# Minibinder design against a Rotaria alcohol dehydrogenase-like protein

The starting design is a helical minibinder of 88 residues, set against an alcohol dehydrogenase-like N-terminal domain-containing protein from Rotaria.

Target sequence: MPHAEKAHSVSGVRSVFNGIGSQTMFAAQTGFIPDLTAGEILVKVRLASICMSDVHTITGQRIEPTPSVLGHEAIVEVVTHRRPESDLAVGDRLTFSVADSCGQCEFCLTGLNQKCVKLFKYGHAKLNDGSGYNGCYATHIILRRGTHVVKNT

Starting binder: QRPSLSELFAALRRRFDPDGKSLAAMPFSSPNIPPEERVVFRMRFLELLARGDDEGLDALVDEVAEKYGLDDEDLRAMVEFFRRARRQ

Modelled complex:
């Protein structure tokens, strides 16, 4: 294993949102963190905010994919990563962009990344989208290869 | 060298809620609370808020403050902020 990160030995908890009409609106799900793919960063959540958009989701004023992990605003800490050219180190405190764009659609190529046809948004994605560690209402998040991060030193 | 938790909290607030209108306090982020329990308390908070269960919200604040020796003033302010903001 040329760069076997220890992510697969890490356990986490996700608050899974099932929707306002479900018998259990939220359910805690414990599981092992999947292995990182190239460019991903495993982070633990240090601070997560509750945004009014999440309140609107739980009251039915805003529709989100379900099942999903909500929360899109956090300060996080690097557990491990697969960005070898980066200056990231274990223990670094980060913020990150809510949205991850593909870089290759007509909107991305014209500088309108916020309209990306494959736009991924933390706190707004189904569990089966990628790693499933997609939101801040959890112990951990897996940040995708394209996600812009800022070190908070 | 490493910024304190309160410095990170202030930075998060400035970045995501500079006017103080949309971001609540983050009492579930206290280092006294185990990470797994922070997730569960937030989950319980949101569920109670969605149901309009004000008595349950007050009880949750009491439970968290007592269990972890926290000042409940910030927790109560957060609850009151979200209670007023709820549209149900």
């Amino acid at each position: 294993m040329p760069h076997a990160e220890k992510a697969h030995s890490v356990s986490g908890v996700r608050s899974v949102f099932n929707g306002i009409g479900s018998q259990t609106m939220f359910a805690a799900q414990t599981g092992f963190i999947p292995d990182l793919t190239a460019g991903e960063i495993l982070v633990k959540v240090r601070l997560a905010s509750i945004c009014m958009s999440d309140v609107h989701t739980i009251t039915g004023q805003r529709i989100e994919p379900t099942p999903s992990v909500l929360g899109h605003e956090a300060i996080v800490e690097v557990v491990t990563h697969r960005r070898p050219e980066s200056d990231l180190a274990v223990g670094d405190r980060l913020t990150f962009s809510v949205a991850d764009s593909c870089g290759q659609c007509e909107f991305c190529l014209t500088g309108l990344n916020q309209k990306c046809v494959k736009l991924f948004k933390y706190g707004h994605a189904k569990l089966n989208d990628g790693s499933g560690y997609n939101g801040c209402y959890a112990t951990h998040i897996i940040l995708r290869r394209g996600t812009h991060v800022v070190k908070n030193t | 060298q490493r910024p304190s938790l309160s410095e990170l909290f202030a930075a998060l607030r400035r970045r995501f809620d500079p006017d103080g209108k949309s971001l609540a306090a983050m009492p579930f982020s206290s280092p006294n609370i185990p990470p797994e329990e922070r997730v569960v308390f937030r989950m319980r908070f949101l569920e109670l808020l969605a149901r309009g269960d004000d008595e349950g919200l007050d009880a949750l604040v009491d439970e968290v403050a007592e269990k972890y020796g926290l000042d409940d003033e910030d927790l109560r302010a957060m609850v009151e902020f979200f209670r007023r903001a709820r549209r149900q």

The binder's helix 1 lies against target Leu47 and Glu73 to Ile75, and the following loop runs along target Leu47 to Met52. Helix 2 covers a largely hydrophobic patch around target Phe26, Ile50, Ile58 and Tyr137, while helix 4 reaches target Met52 and Val55. All structures and outcomes here are computed predictions, untested by experiment.

## Trial 1

Leu5→Asp replaces a residue grazing target Arg46 and Leu47, and Phe45→Leu one resting on target Ile50. Predicted affinity increases, and both replacements are kept. Asp5 forms salt bridges with target Arg46 and Arg93, whereas Leu45 hardly reaches the target. Charge pairing is the likelier source of the gain.

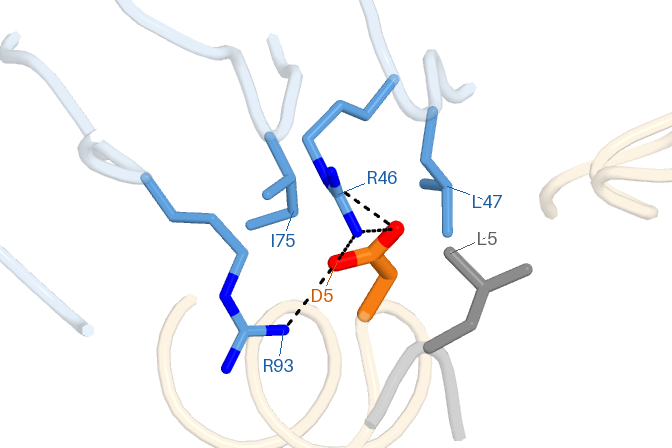
Leu5→Asp beside target Arg46, Leu47 and Arg93, with the old side chain gray, the new one orange and target residues blue. Dashes in these pictures mark polar contacts in a single prediction; some don't hold up in repeat predictions, and the text doesn't count them.

## Trial 2

Leu23→Ile, Leu49→Phe and Phe82→Gln alter contacts with target Met52, Ile58 (faint) and Ile50/Val55, respectively. The set is predicted to be neutral and is not kept. Gln82 loses contact, but binder Phe49 and Phe81 now meet target Val55, perhaps compensating. Ile23 shifts to target Ser49.

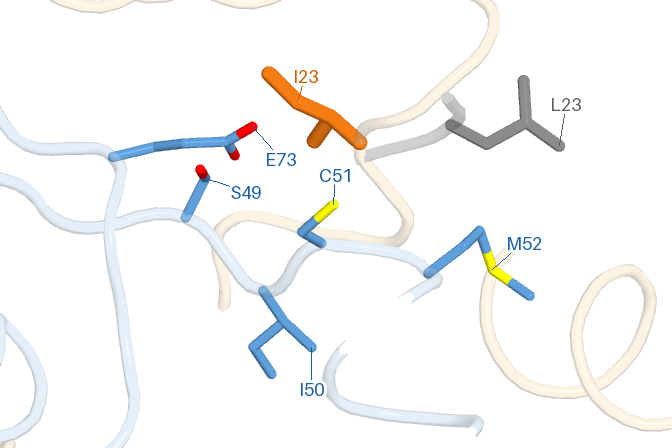
Leu23→Ile near target Ser49 and Met52.

## Trial 3

The replacements are Arg2→Lys, near target Arg93 and Thr153; Ala25→Gly, backbone-bonded to target Ile50; and Met43→Phe, on target Phe26 to Ala28. The design scores level with the best design so far, which stays. Gly25 preserves the hydrogen bond and Phe43 most of the packing, suggesting both are tolerated. Lys2 only brushes target Arg93.

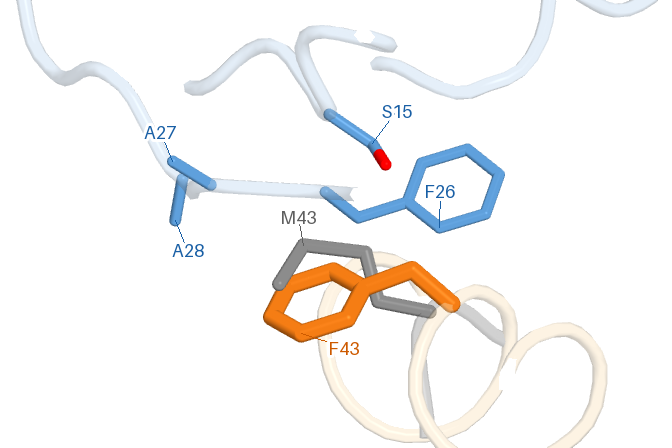
Met43→Phe with target Phe26, Ala27 and Ala28.

## Trial 4

Asp5→Leu replaces the partner of target Arg46 and Arg93. With it come Met26→Phe, on target Leu47 and Ser49, and Met43→Ala, on target Phe26 to Ala28. The modelled interaction gets weaker, so none is kept. Phe26 in the binder adds contact with target Ala48, but the salt bridges vanish and Ala43 reaches only target Phe26. Either loss could be responsible.

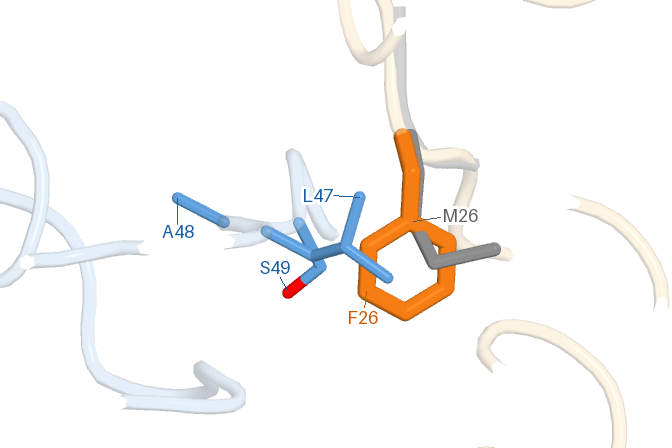
Met26→Phe with target Leu47, Ala48 and Ser49.

## Trial 5

Leu8→Glu changes a residue on target Ile75 and Asn152, Arg13→Lys one salt-bridged to target Glu73, and Glu47→Arg one on target Phe26. The set is predicted to be deleterious and is dropped. Glu8 pairs with target Arg46 and Arg93, but binder Asp5 loses its bridge to the latter, so the two acids may compete. Lys13 loses contact, while Arg47 retains its predecessor's.

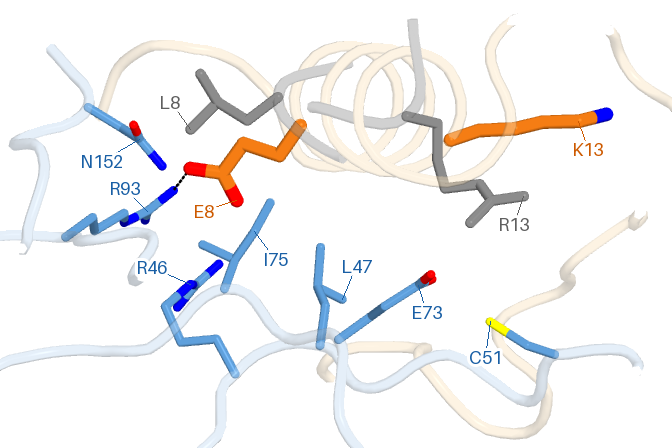
Leu8→Glu and Arg13→Lys with target Arg46, Glu73, Ile75 and Arg93.

## Trial 6

Asp5→Ala, Phe9→Leu and Met43→Tyr change residues touching target Arg46/Arg93, Ser49/Glu73/Ile75 and Phe26 to Ala28, respectively. The design scores far below the best design so far and is discarded. The binder cannot be placed reliably, so contacts offer no explanation, although alanine cannot form the salt bridges.

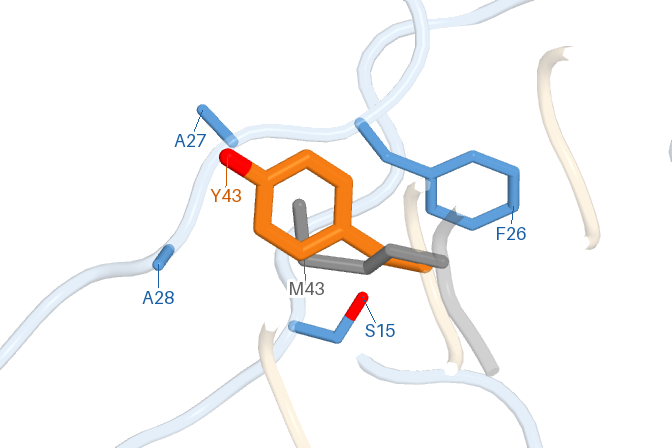
Met43→Tyr with target Phe26, Ala27 and Ala28.

## Trial 7

Phe9→Met alters the contact with target Ser49, Glu73 and Ile75. Alongside it are Leu23→Tyr, backbone-bonded to target Met52, and Ser29→Glu, on target Leu47. The modelled interaction gets stronger, and all three carry forward. Met9 spreads across target Leu47 to Ser49 and Glu73 to Ile75, plausibly because a flexible, unbranched chain fits there. Glu29 adds a hydrogen bond to the backbone of target Ala48, and Tyr23 keeps the existing backbone bond.

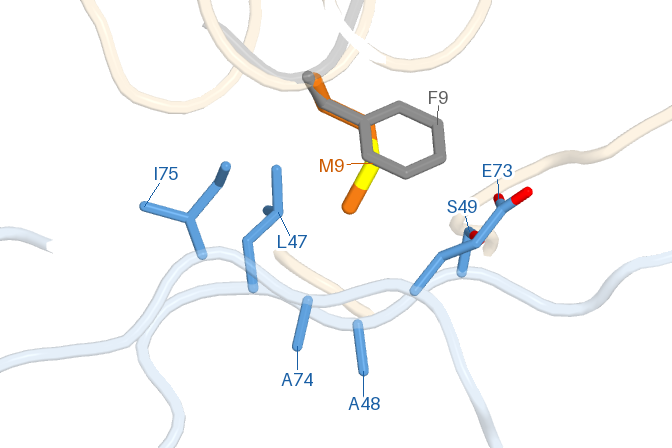
Phe9→Met amid target Leu47 to Ser49 and Glu73 to Ile75.

## Trial 8

Ser6→Glu and Ser22→Lys replace residues skimming target Leu47 and Met52, respectively, while Ala85→Gly replaces one packed on target Met52. The set is predicted to be beneficial and joins the best design so far. Glu6 settles on target Leu47, and Lys22 makes no lasting contact. The backbones of binder Gly85 and Arg86 hydrogen-bond to target His56 and Gln61, so losing the methyl group may let helix 4 sit closer.

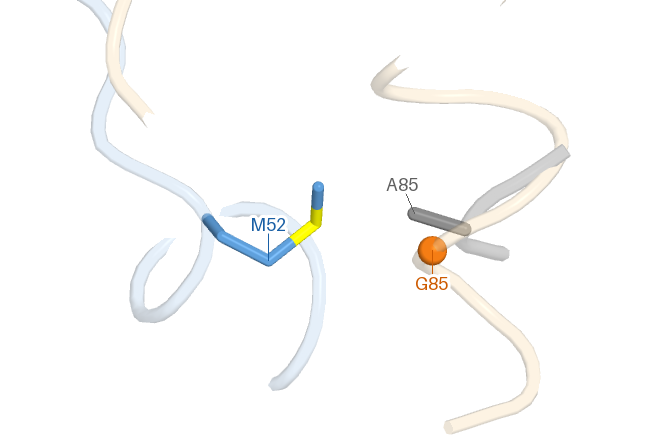
Ala85→Gly beside target Met52.

## Trial 9

Ala25→Lys changes the residue backbone-bonded to target Ile50, Glu47→Ile one on target Phe26, and Leu49→Val one grazing target Val55 and Ile58. Predicted affinity decreases sharply, and the set is dropped. Ile47 and Val49 still touch the target, but binder Lys25 and Tyr23 lose their backbone bonds. A long side chain at position 25 may displace the loop.

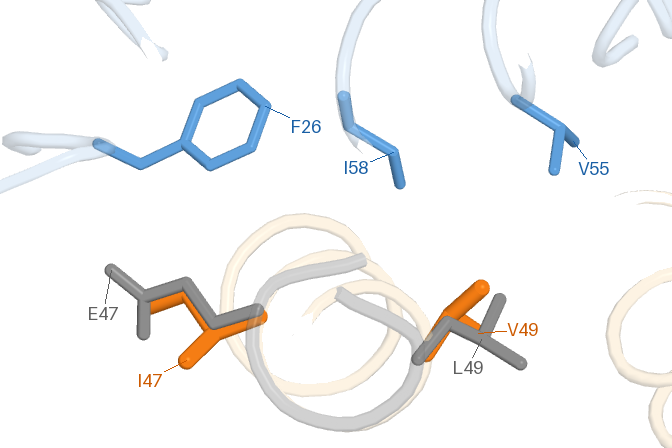
Leu49→Val and Glu47→Ile with target Phe26, Val55 and Ile58.

## Trial 10

Phe16→Tyr and Pro35→Ala affect faint contacts with target Glu73 and Thr139, respectively. Phe82→Asn replaces a ring on target Ile50, Met52 and Val55. The design scores below the best design so far, which stands. Tyr16 and Asn82 make no steady contact, and binder Arg86 loses its bond to target Gln61. Exposing the hydrophobic patch may be costly without the possible compensation seen in trial 2.

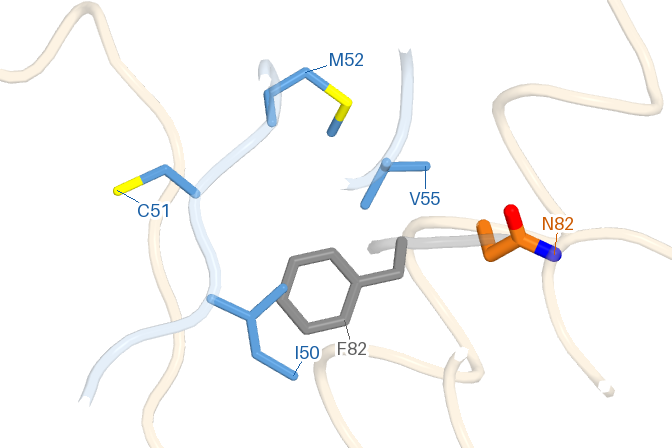
Phe82→Asn with target Ile50, Met52 and Val55.

## Trial 11

Tyr23→Leu and Arg38→Asp replace residues hydrogen-bonded to the backbones of target Met52 and Arg46, respectively. The modelled interaction gets much weaker, and neither is kept. Both bonds disappear, as does that between binder Ala25 and target Ile50. Leu23 supported the Met52 bond in an earlier design, so the cause may be Asp38 or the altered surroundings.

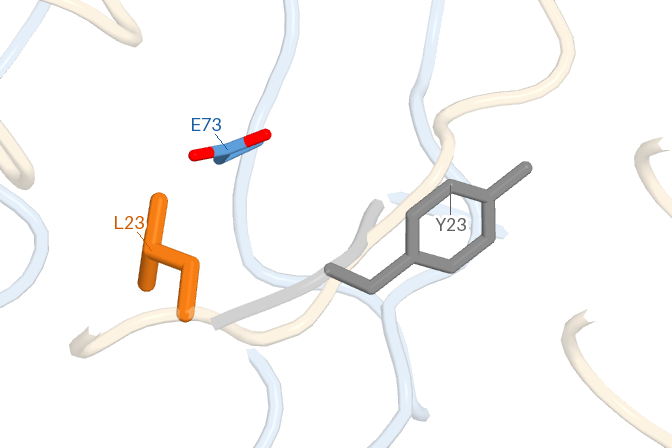
Tyr23→Leu near target Glu73, with the old binder overlaid on the new pose.

## Trial 12

Asp5→Tyr replaces the acid paired with target Arg46 and Arg93, and Ala24→Asp a residue on target Cys51. Predicted affinity decreases, so both are dropped. Tyr5 touches only target Leu47, and Asp24 loses contact. The result again suggests that position 5 needs its charge, though Asp24 may contribute.

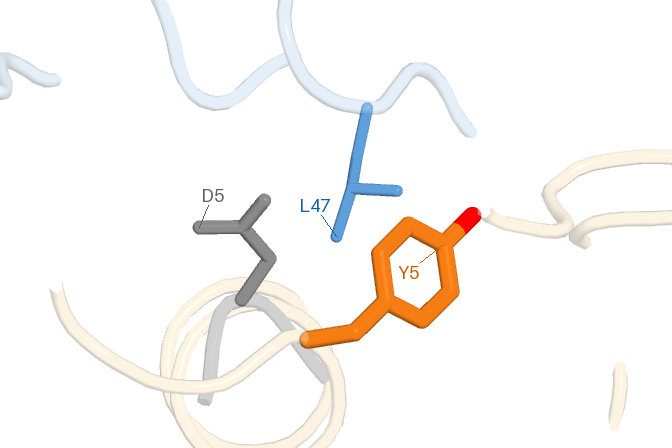
Asp5→Tyr near target Leu47, with the old binder overlaid on the new pose.

## Trial 13

Leu8→Ile alters a residue on target Ile75, Arg93 and Asn152, Arg42→Ala one on target Ile50 and Tyr137, and Gln88→Asn one brushing target His56 and Gln61. The set is predicted to be strongly deleterious and is discarded. Ile8 loses target Arg93, Asn88 changes little, and Ala42 makes no contact. Arginine's long chain may supply important packing.

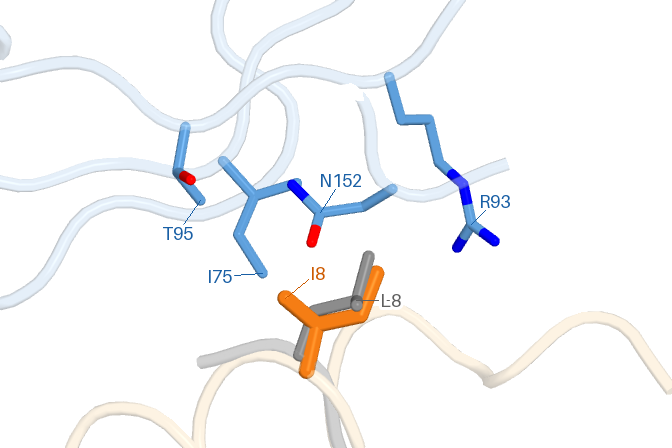
Leu8→Ile with target Ile75, Arg93 and Asn152.

## Trial 14

Met9→Leu changes the residue on target Leu47, Ala48, Ala74 and Ile75, while Arg42→His changes the one on target Ile50 and Tyr137. The design scores far below the best design so far and is dropped. Leu9 misses both alanines, and His42 only grazes target Ile50. Both positions probably need more reach, but their effects are not separated.

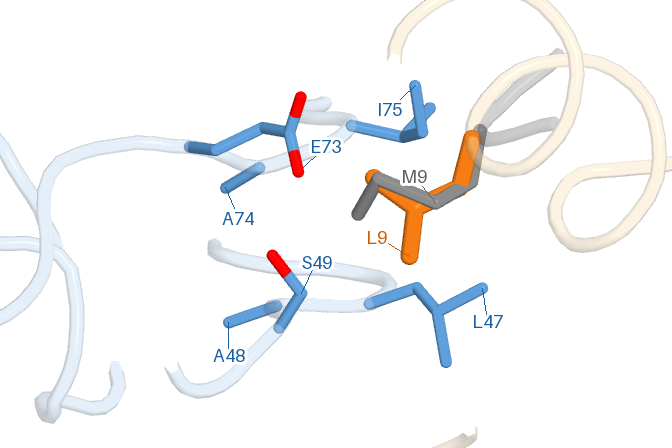
Met9→Leu amid target Leu47 to Ser49 and Glu73 to Ile75.

## Trial 15

Ala25→Gln, Glu47→Asp and Phe81→Leu replace residues that respectively bond to target Ile50, rest on target Phe26 and skim target Met52. Predicted affinity decreases greatly, and none carries forward. Asp47 hardly reaches the target, and Leu81 stays marginal. Binder Gln25 and Tyr23 lose their backbone bonds, echoing trial 9 and suggesting that position 25 has little room.

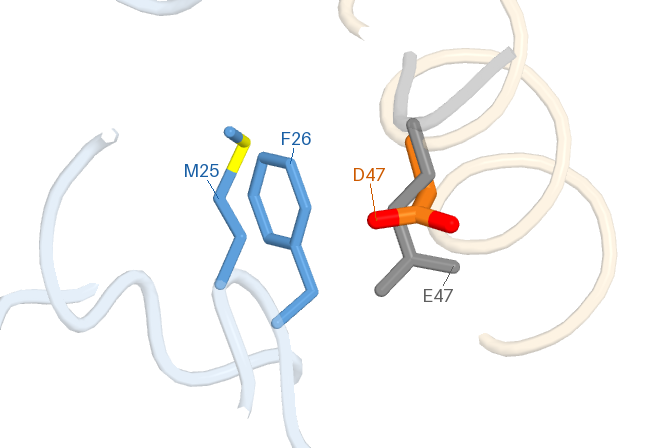
Glu47→Asp near target Met25 and Phe26.

## Trial 16

Glu6→Phe changes a residue on target Leu47. Leu49→Met and Phe81→Glu alter light contacts with target Val55/Ile58 and Met52, respectively. The modelled interaction gets weaker, and the set is not kept. Phe6 retains its contact, Met49 stays marginal and Glu81 loses touch. Binder Gly85 also loses its bond to target His56, but the contacts identify no clear cause.

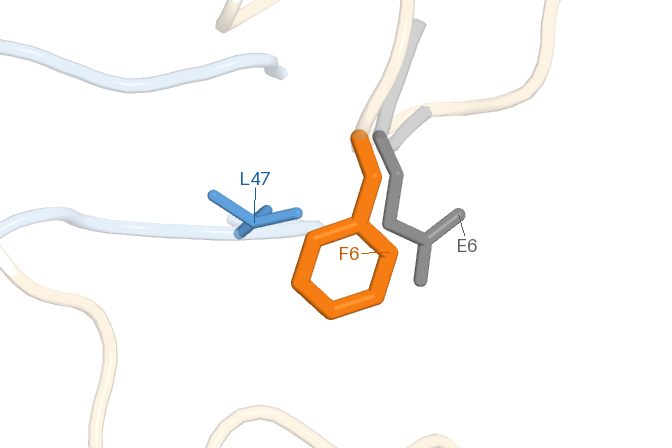
Glu6→Phe beside target Leu47.

## The final design and what the target wants

The best design comes from trial 8. It scores far above the start, with a confidently predicted interface, and carries Leu5→Asp, Ser6→Glu, Phe9→Met, Ser22→Lys, Leu23→Tyr, Ser29→Glu, Phe45→Leu and Ala85→Gly.

Final binder: QRPSDEELMAALRRRFDPDGKKYAAMPFESPNIPPEERVVFRMRLLELLARGDDEGLDALVDEVAEKYGLDDEDLRAMVEFFRRGRRQ

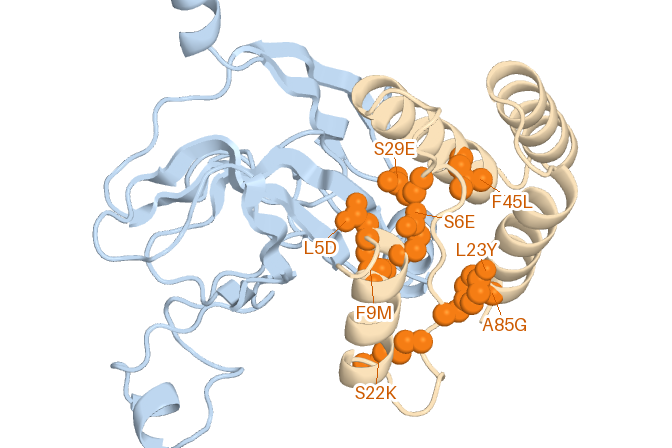
The whole final complex, with the target pale blue, the binder pale orange and side chains that differ from the start as orange spheres.

Every trial combines replacements, so individual preferences are inferences. On binder helix 1, the predictions favor an acid at position 5 facing target Arg46 and Arg93, leucine at 8, flexible methionine at 9, and arginine at 13 for target Glu73.

In the binder's loop, they favor backbone bonds from Tyr23 to target Met52 and from a small residue at 25 to target Ile50, with Glu29 reaching target Ala48. On helix 2, Val39, Arg42, Met43 and Leu46 cover the patch around target Phe26 and Tyr137, calling for nonpolar bulk or a long side chain. On helix 4, they favor hydrophobic cover of target Val55, supplied here by Phe82, and glycine at 85.

The predictions argue against removing the charge at binder position 5, adding a competing acid at 8, using leucine at 9, lengthening residue 25, or shortening Arg42.